Side-chain replacements in a nanobody directed at a Herbaspirillum DUF7684 protein

The target was a DUF7684 domain-containing protein from Herbaspirillum.

Target sequence: MTYSKKIVLLSRSGYVPERDEDFLRRLCSDGIRLFCVLGADADKWEEALDWIGLDQGSAESHFITTTSHIDESLAEVIEFAQLFDSGEKADVQVLER

Starting nanobody, numbered sequentially: EVQLLESGGGEVQPGGSLRLSCAASGFTFSSYSMSWYRQAPGKQREWVSTIRSYGRTYYAESVKGRFTISRDNAKNTLYLQMSSLRAEDTAVYYCAKPKFDISAPQIGELFIDYWGQGTLVTVKP

This is the structural model for those sequences.
């Protein structure tokens, strides 16, 4: 199974390194281009993803755009993600954690 | 109405320093990332630096180590401290507000909502 290049994450319980680091590494290896976070610890999620991208040494292959959303609805964020040009067509994948 | 007003530009000698300011109004400043862009004569506007709502900063490679972006959410003001200035830094510098709290530089200007009028920085030859 391969994660989409466009992820909208509903962060219900926040970022937990022990739980979530391997998930983020998998997103990077699957070629994530857009990571939108709604909910708890948006800053921690985005910082962790950025750190993992540097750690994997994928400078040429990935320019990851991250967003965090305080007052936008899920529908609004999905619409933004659908319009985002990732270089190739990719479906928006909504995940909860 | 969203307004972005840059100031602090001027002439400076090579190796000198300037601090740019951008006074923001008409939106909840603390909820958004903010960016500086610049446009040299005859060139396309280019991204310089971004600061996220939560303080994380990003820099174009050409300015990394020389420029520092910061924000004061109590004053609704964005700053760019420029040091070790070079002739290639000569440009009009623009304050920019995106639609969301968003990283740059990957998408360029695509999701920028509002621009300031710009402030000119001239580094003497």
């Amino acid at each position: 199974m391969t994660y989409s290049k466009k992820i909208v994450l509903l962060s219900r319980s926040g970022y937990v390194p022990e739980r979530d680091e391997d998930f983020l590494r998998r997103l990077c290896s699957d070629g994530i281009r857009l990571f939108c976070v709604l909910g708890a610890d948006a800053d921690k999620w985005e910082e962790a993803l950025d750190w993992i991208g540097l750690d994997q040494g994928s400078a040429e292959s990935h320019f990851i755009t991250t967003t965090s959303h305080i007052d936008e609805s899920l529908a609004e964020v999905i619409e933004f993600a659908q319009l985002f040009d990732s270089g190739e067509k990719a479906d928006v994948q909504v995940l909860e954690r | 109405e969203v307004q972005l007003l840059e100031s602090g530009g001027g002439e400076v000698q090579p190796g000198g320093s300037l601090r740019l300011s951008c006074a923001a109004s008409g939106f909840t400043f603390s909820s958004y990332s903010m960016s500086w862009y610049r446009q040299a004569p005859g060139k396309q506007r280019e991204w310089v630096s971004t600061i996220r709502s939560y303080g994380r900063t990003y820099y174009a490679e050409s300015v990394k180590g020389r420029f520092t972006i910061s924000r004061d959410n109590a004053k609704n003001t964005l700053y760019l401290q420029m040091s070790s200035l070079r002739a290639e830094d000569t440009a009009v510098y623009y304050c920019a507000k995106p639609k969301f709290d968003i990283s740059a530089p990957q998408i360029g200007e695509l999701f920028i909502d509002y621009w300031g009028q710009g402030t000119l920085v001239t580094v003497k030859p």

All structures and outcomes described here were predicted computationally, and none was checked by experiment.

Round 1 introduced R56N/F111M. In the binder, Arg56 of CDR2 had formed a salt bridge with target Asp50, and Phe111 of CDR3 had rested against target Phe80. Predicted affinity decreased, and no reliable complex was obtained. Losing the charge pair, the aromatic contact or both may have been responsible.

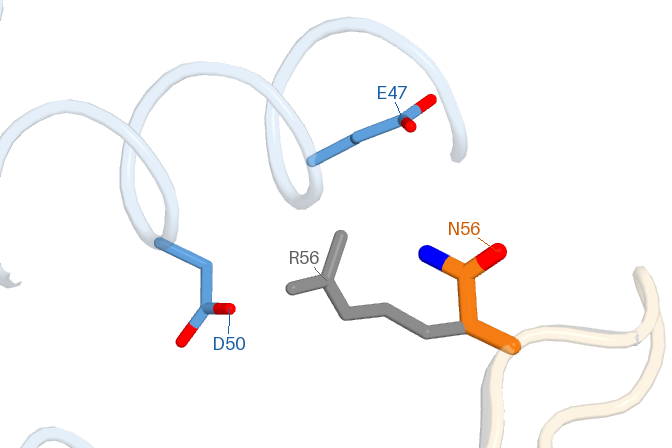
R56N is overlaid on the earlier pose near target Glu47 and Asp50, with the old side chain gray, the new one orange and target residues blue. Here and below, any dashes link polar atoms that lie close in one sampled model; the text follows the consensus of the predictions, so the two can differ.

Round 2 tested R52K/F100K/I102A/S103W. Binder Arg52 had paired with target Glu46, Phe100 had touched target His69, Glu72 and Phe80, and Ile102 and Ser103 had lain along the target strand at Thr65 to Thr67. The predicted effect was negative. The binder could not be placed with confidence, perhaps because hydrophobic packing was removed while bulk was added beside the strand.

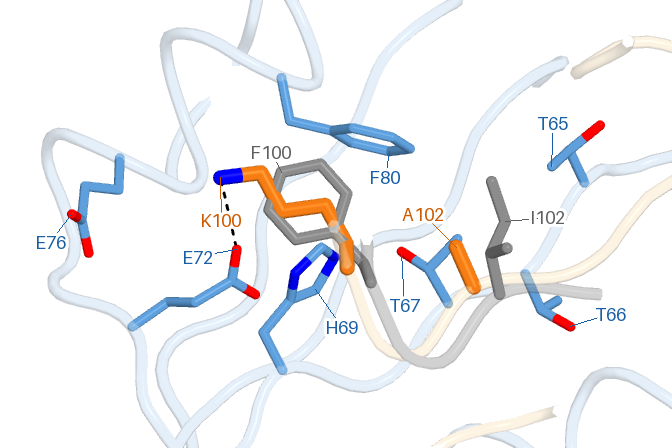
F100K/I102A is shown with target Thr65, Thr67, His69 and Phe80.

In round 3, R56L/F100Y/S103N/Q106F replaced binder residues that had contacted target Asp50, Phe80, Thr66 and Phe63, respectively. The set was expected to reduce affinity. No dependable pose emerged; leucine could not keep the salt bridge, but its share of the loss was not isolated.

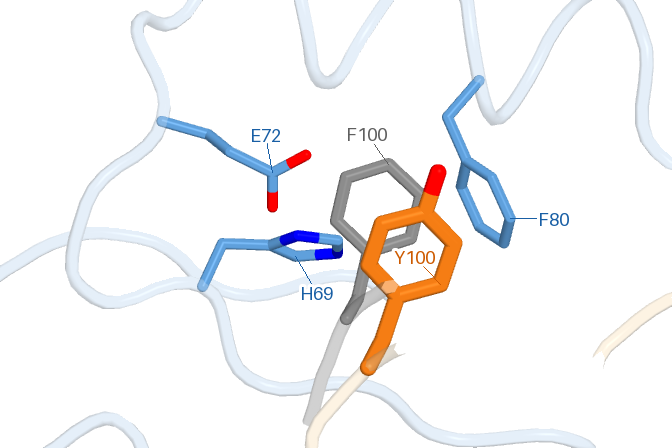
F100Y is shown with target His69, Glu72 and Phe80.

Round 4 made the single replacement F111Y, at the binder ring lying against target Phe80. Predicted binding was improved, and this became the working design. Tyrosine kept that contact, binder Ala104 reached target Thr65, and binder Tyr54 shifted from target Asp43 and Glu46 to Glu47. Binder Asp101 also came near the like-charged target Glu46. The added hydroxyl had no evident partner, so the benefit may have come from a small repositioning.

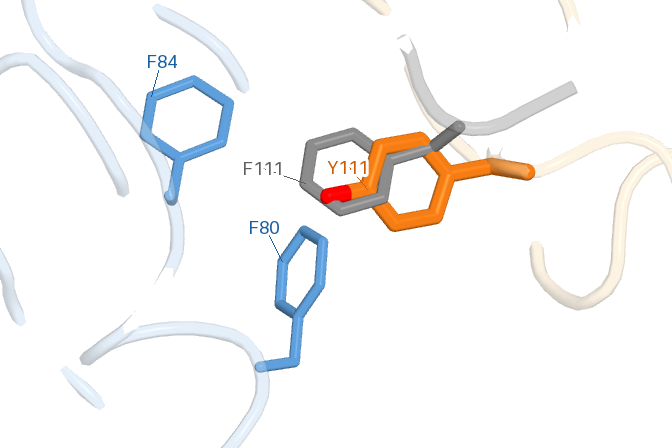
F111Y is shown with target Phe80 and Phe84.

Round 5 applied R56K/D101N/G108Y. Binder Arg56 had paired with target Asp50, Asp101 had made a backbone hydrogen bond to target Ser68 near Glu46, and Gly108 had lacked a lasting contact. Predicted affinity increased, and all three were carried forward. Lys56 kept the salt bridge, Asn101 added a hydrogen bond to target Ser68, and Tyr108 found no partner. Relief of repulsion with target Glu46 was a plausible, though unisolated, cause.

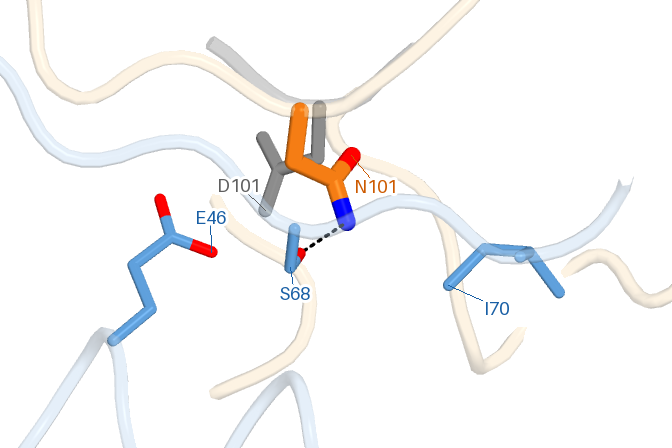
D101N is shown with target Glu46, Ser68 and Ile70.

Round 6 examined K99N/I102Y/S103H/Y111V in CDR3, where the old residues had met target Glu72, the Thr65/Thr67 pair, Thr66 and, marginally, Phe80. The combination was predicted to be severely damaging. It gave no reliable complex, possibly because rings at binder positions 102 and 103 obstructed backbone pairing with the target strand.

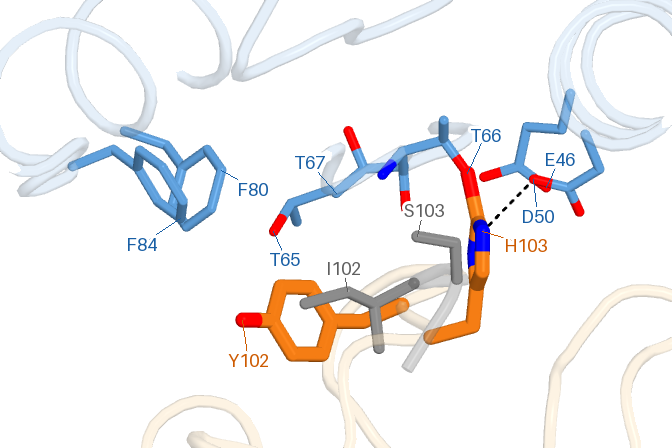
I102Y/S103H is shown with target Thr65, Thr66 and Thr67.

In round 7, S31Y/Y54N/F100H altered all three binder loops. Ser31 had touched target Ile70, Tyr54 target Glu47, and Phe100 target Thr67, His69 and Phe80. Predicted affinity decreased sharply, and the binding mode became uncertain. Exchanging two large aromatic groups for smaller, more polar ones may have weakened packing.

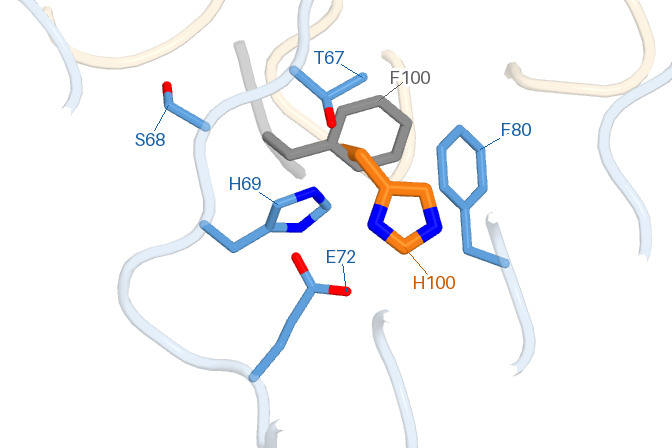
F100H is shown with target Thr67, His69 and Phe80.

Round 8 introduced Q106E/I107V at two CDR3 positions that by then had no persistent target contact. The pair was predicted to be advantageous and entered the working design. Neither new residue engaged the target, so the contacts did not explain the gain.

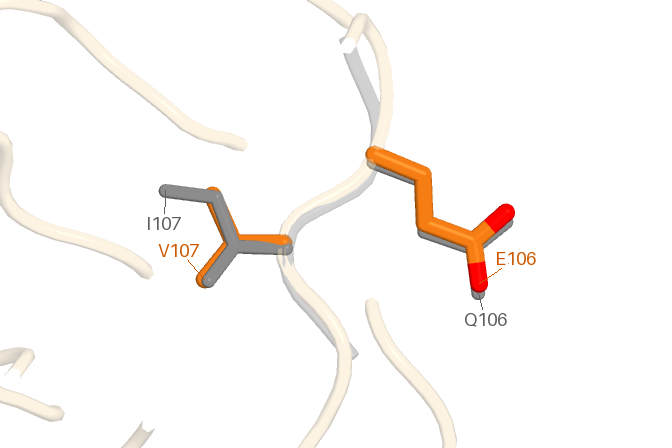
Q106E/I107V is shown, with no target residue near enough to draw.

Round 9 tested R52N/V107I. Binder Arg52 had only grazed target Glu46, and Val107 had lacked a stable partner. The predicted effect was strongly negative. Neither new side chain held a contact, while binder Ser31, Tyr32 and Ile102 lost interactions with target Ile70, Asp71 and Thr65, respectively. This suggested a wider shift that could not be assigned to either replacement.

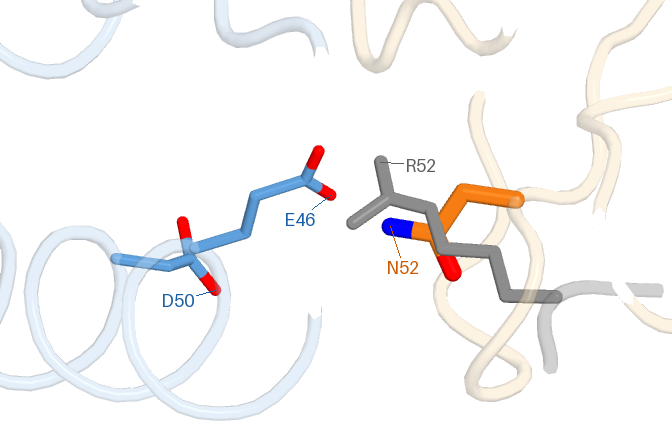
R52N is shown with target Glu46 and Asp50.

Round 10 applied K56R/Y58F/L110S. Of these binder residues, only Lys56 had engaged the target, through its salt bridge to Asp50. Predicted binding was reduced. Arginine kept the bridge and the other two remained out of steady contact, leaving the decline unexplained.

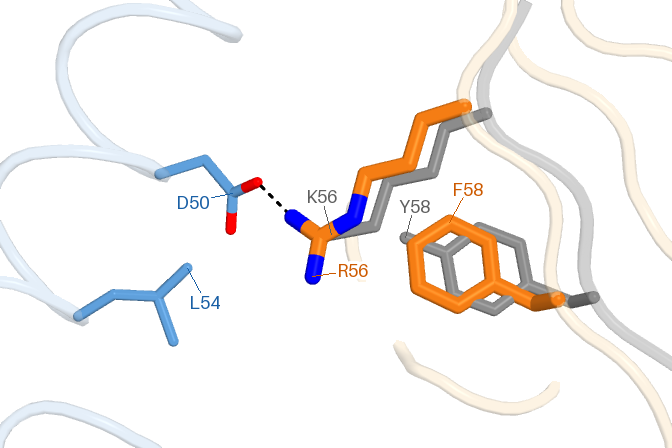
K56R/Y58F is shown with target Asp50 and Leu54.

Round 11 examined Y32L/S53R/N101L/S103W. Binder Tyr32 had contacted target Ile70 and Asp71, Ser53 had brushed target Asp43, and Asn101 and Ser103 had hydrogen-bonded to target Ser68 and Thr66. The set was expected to reduce affinity greatly. No credible pose was found; lost side-chain hydrogen bonds and crowding by tryptophan were possible causes.

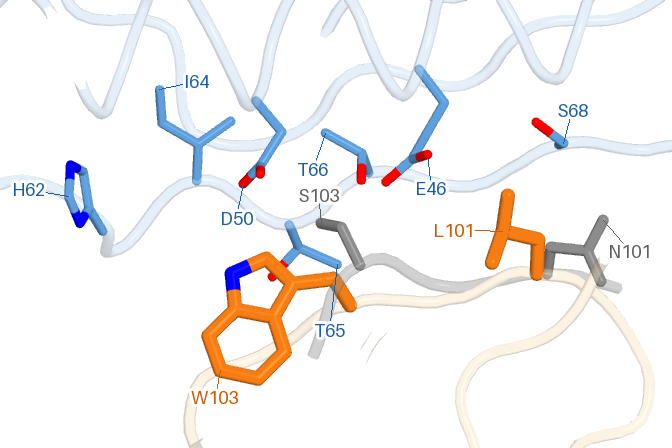
N101L/S103W is shown with target Glu46, Thr66 and Ser68.

In round 12, Y58F/N101D/L110E changed two binder residues without lasting contacts, along with the asparagine bonded to target Ser68. Predicted affinity decreased steeply. Binder Asp101 retained the backbone bond but lost the additional one, and it placed a negative charge beside target Glu46. Repulsion there would agree with round 5, although the other replacements may have contributed.

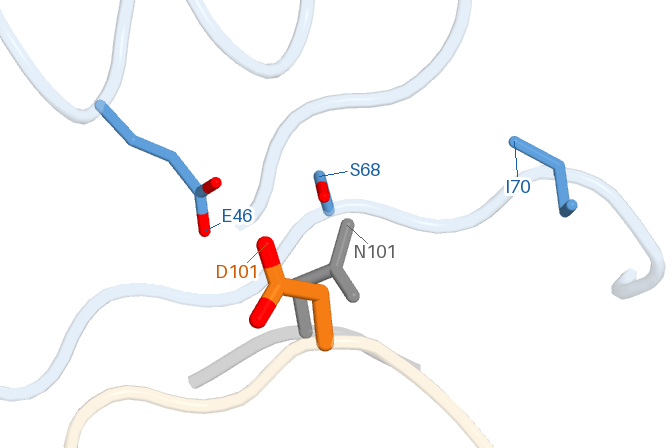
N101D is shown with target Glu46, Ser68 and Ile70.

Round 13 tested Y58F alone, at a CDR2 tyrosine with no regular target partner. Predicted binding was essentially unchanged, and the working design kept tyrosine. Phenylalanine made no lasting contact either, suggesting that the hydroxyl mattered little and that this replacement alone had not caused the losses in rounds 10 and 12.

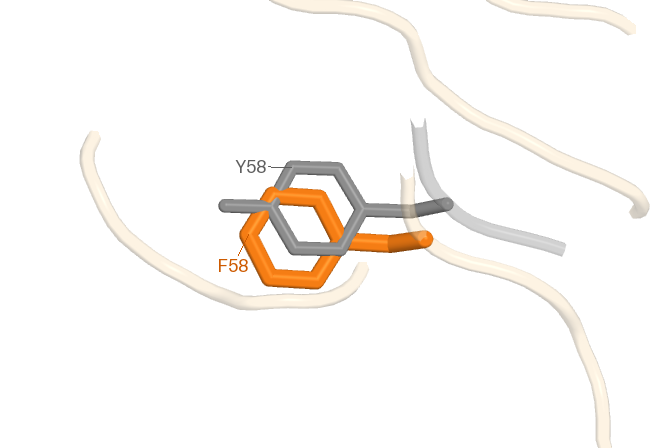
Y58F is shown, with no target residue within drawing range.

Round 14 introduced F100M/N101S/I102H/S103H across the CDR3 segment that had followed target Thr65 to His69 and reached target Phe80. It was predicted to be highly damaging. The complex could not be modelled reliably, perhaps because the segment's backbone bonds depended on well-fitting side chains around them.

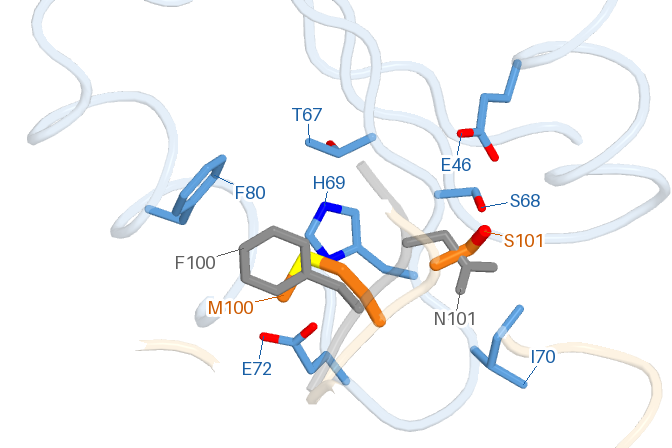
F100M/N101S is overlaid on the earlier pose near target Thr67, Ser68, His69 and Phe80.

Round 15 applied R52N/K56R/Y58F/L110S. Binder Arg52 had lightly touched target Glu46 and Lys56 had paired with target Asp50, whereas Tyr58 and Leu110 had held no contact. Predicted affinity increased, and the variant became the working design. Binder Arg56 now lay against target Asp50, Leu54 and Phe63 while keeping the bridge, and Phe58 also met target Phe63; Asn52 and Ser110 had no steady partners. Binder Tyr54 gained a hydrogen bond to target Asp50, Asn101 traded its extra bond with target Ser68 for one with Glu46, and Ser103 kept only its backbone bond to target Thr66. Only R52N distinguished this variant from round 10, so removing the long arginine probably let CDR2 settle against the target helix. Given round 9, that benefit appeared to depend on the accompanying residues.

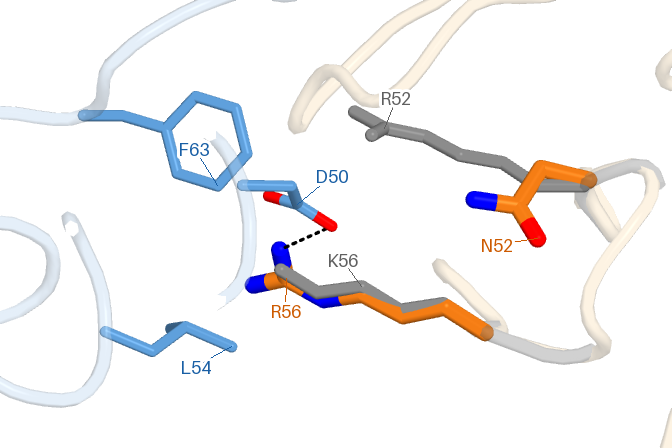
R52N/K56R is shown with target Asp50, Leu54 and Phe63, with the old binder overlaid on the new pose.

Round 16 examined Y32F/N101L/I102Y. Binder Tyr32 had hydrogen-bonded to target Asp71, Asn101 had bonded to target Glu46 and Ser68, and Ile102 had covered target Thr65 and Thr67. Predicted binding was greatly reduced, with no trustworthy pose. Removing two donors that faced acidic residues and enlarging position 102 could each have contributed.

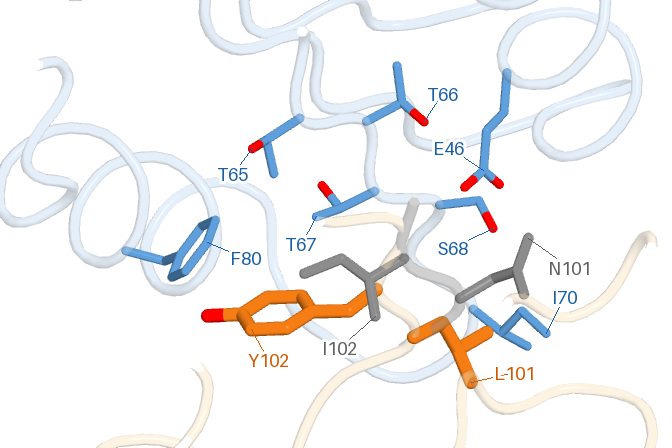
N101L/I102Y is shown with target Glu46, Thr65, Thr67 and Ser68.

Round 17 tested S31T/I102T/S103R. Binder Ser31 had skimmed target Ile70, Ile102 had rested on target Thr65 and Thr67, and Ser103 had paired with the backbone of target Thr66. The predicted effect was strongly negative, and the binder's placement was unresolved. Threonine may have offered too little nonpolar surface, or arginine too much bulk.

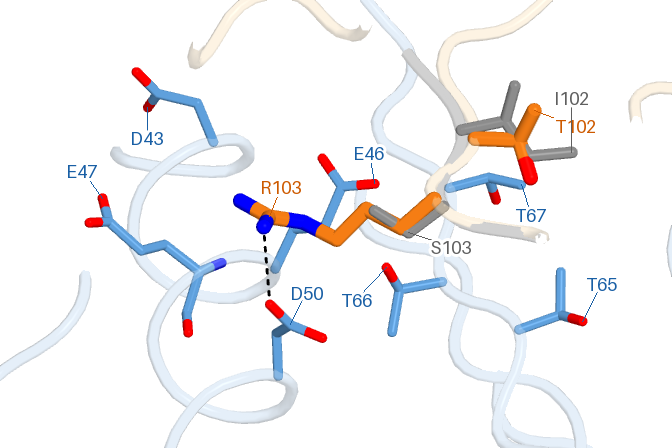
I102T/S103R is shown with target Glu46, Thr65, Thr66 and Thr67.

The best design overall was that of round 15, carrying R52N/Y58F/D101N/Q106E/I107V/G108Y/L110S/F111Y relative to the start. Its predicted binding was greatly improved over the starting nanobody, and its interface was modelled with confidence.

Final sequence: EVQLLESGGGEVQPGGSLRLSCAASGFTFSSYSMSWYRQAPGKQREWVSTINSYGRTFYAESVKGRFTISRDNAKNTLYLQMSSLRAEDTAVYYCAKPKFNISAPEVYESYIDYWGQGTLVTVKP

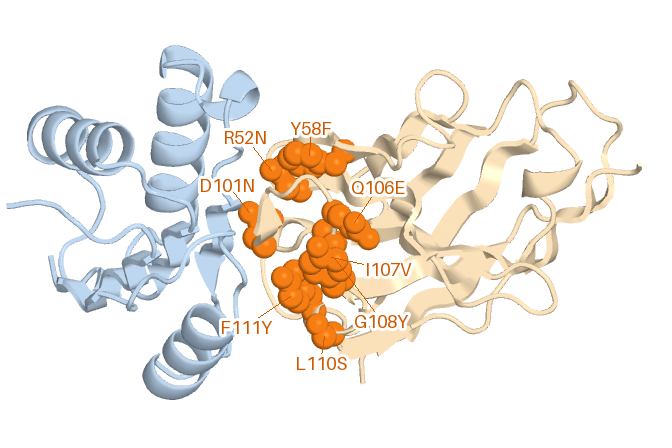
The final complex is shown with the target pale blue, the binder pale orange and side chains that differ from the start as orange spheres.

The predictions favored a binder whose CDR3 paired, backbone to backbone, with target Thr66 and Ser68. The preferred binder side chains were aromatic Phe100, neutral hydrogen-bonding Asn101, branched hydrophobic Ile102 and small Ser103, although none was varied alone. Around them, binder Tyr32 bonded to target Asp71, and tyrosine was preferred to phenylalanine at binder position 111, against target Phe80. In CDR2, the predictions favored Tyr54 and a positive residue at 56 facing target Asp50; Arg56 and Phe58 reached target Phe63 when accompanied by the shorter Asn52. They disfavored combinations that put an acid near target Glu46, removed the salt bridge to target Asp50, replaced binder Phe100 or Ile102, or enlarged binder Ser103.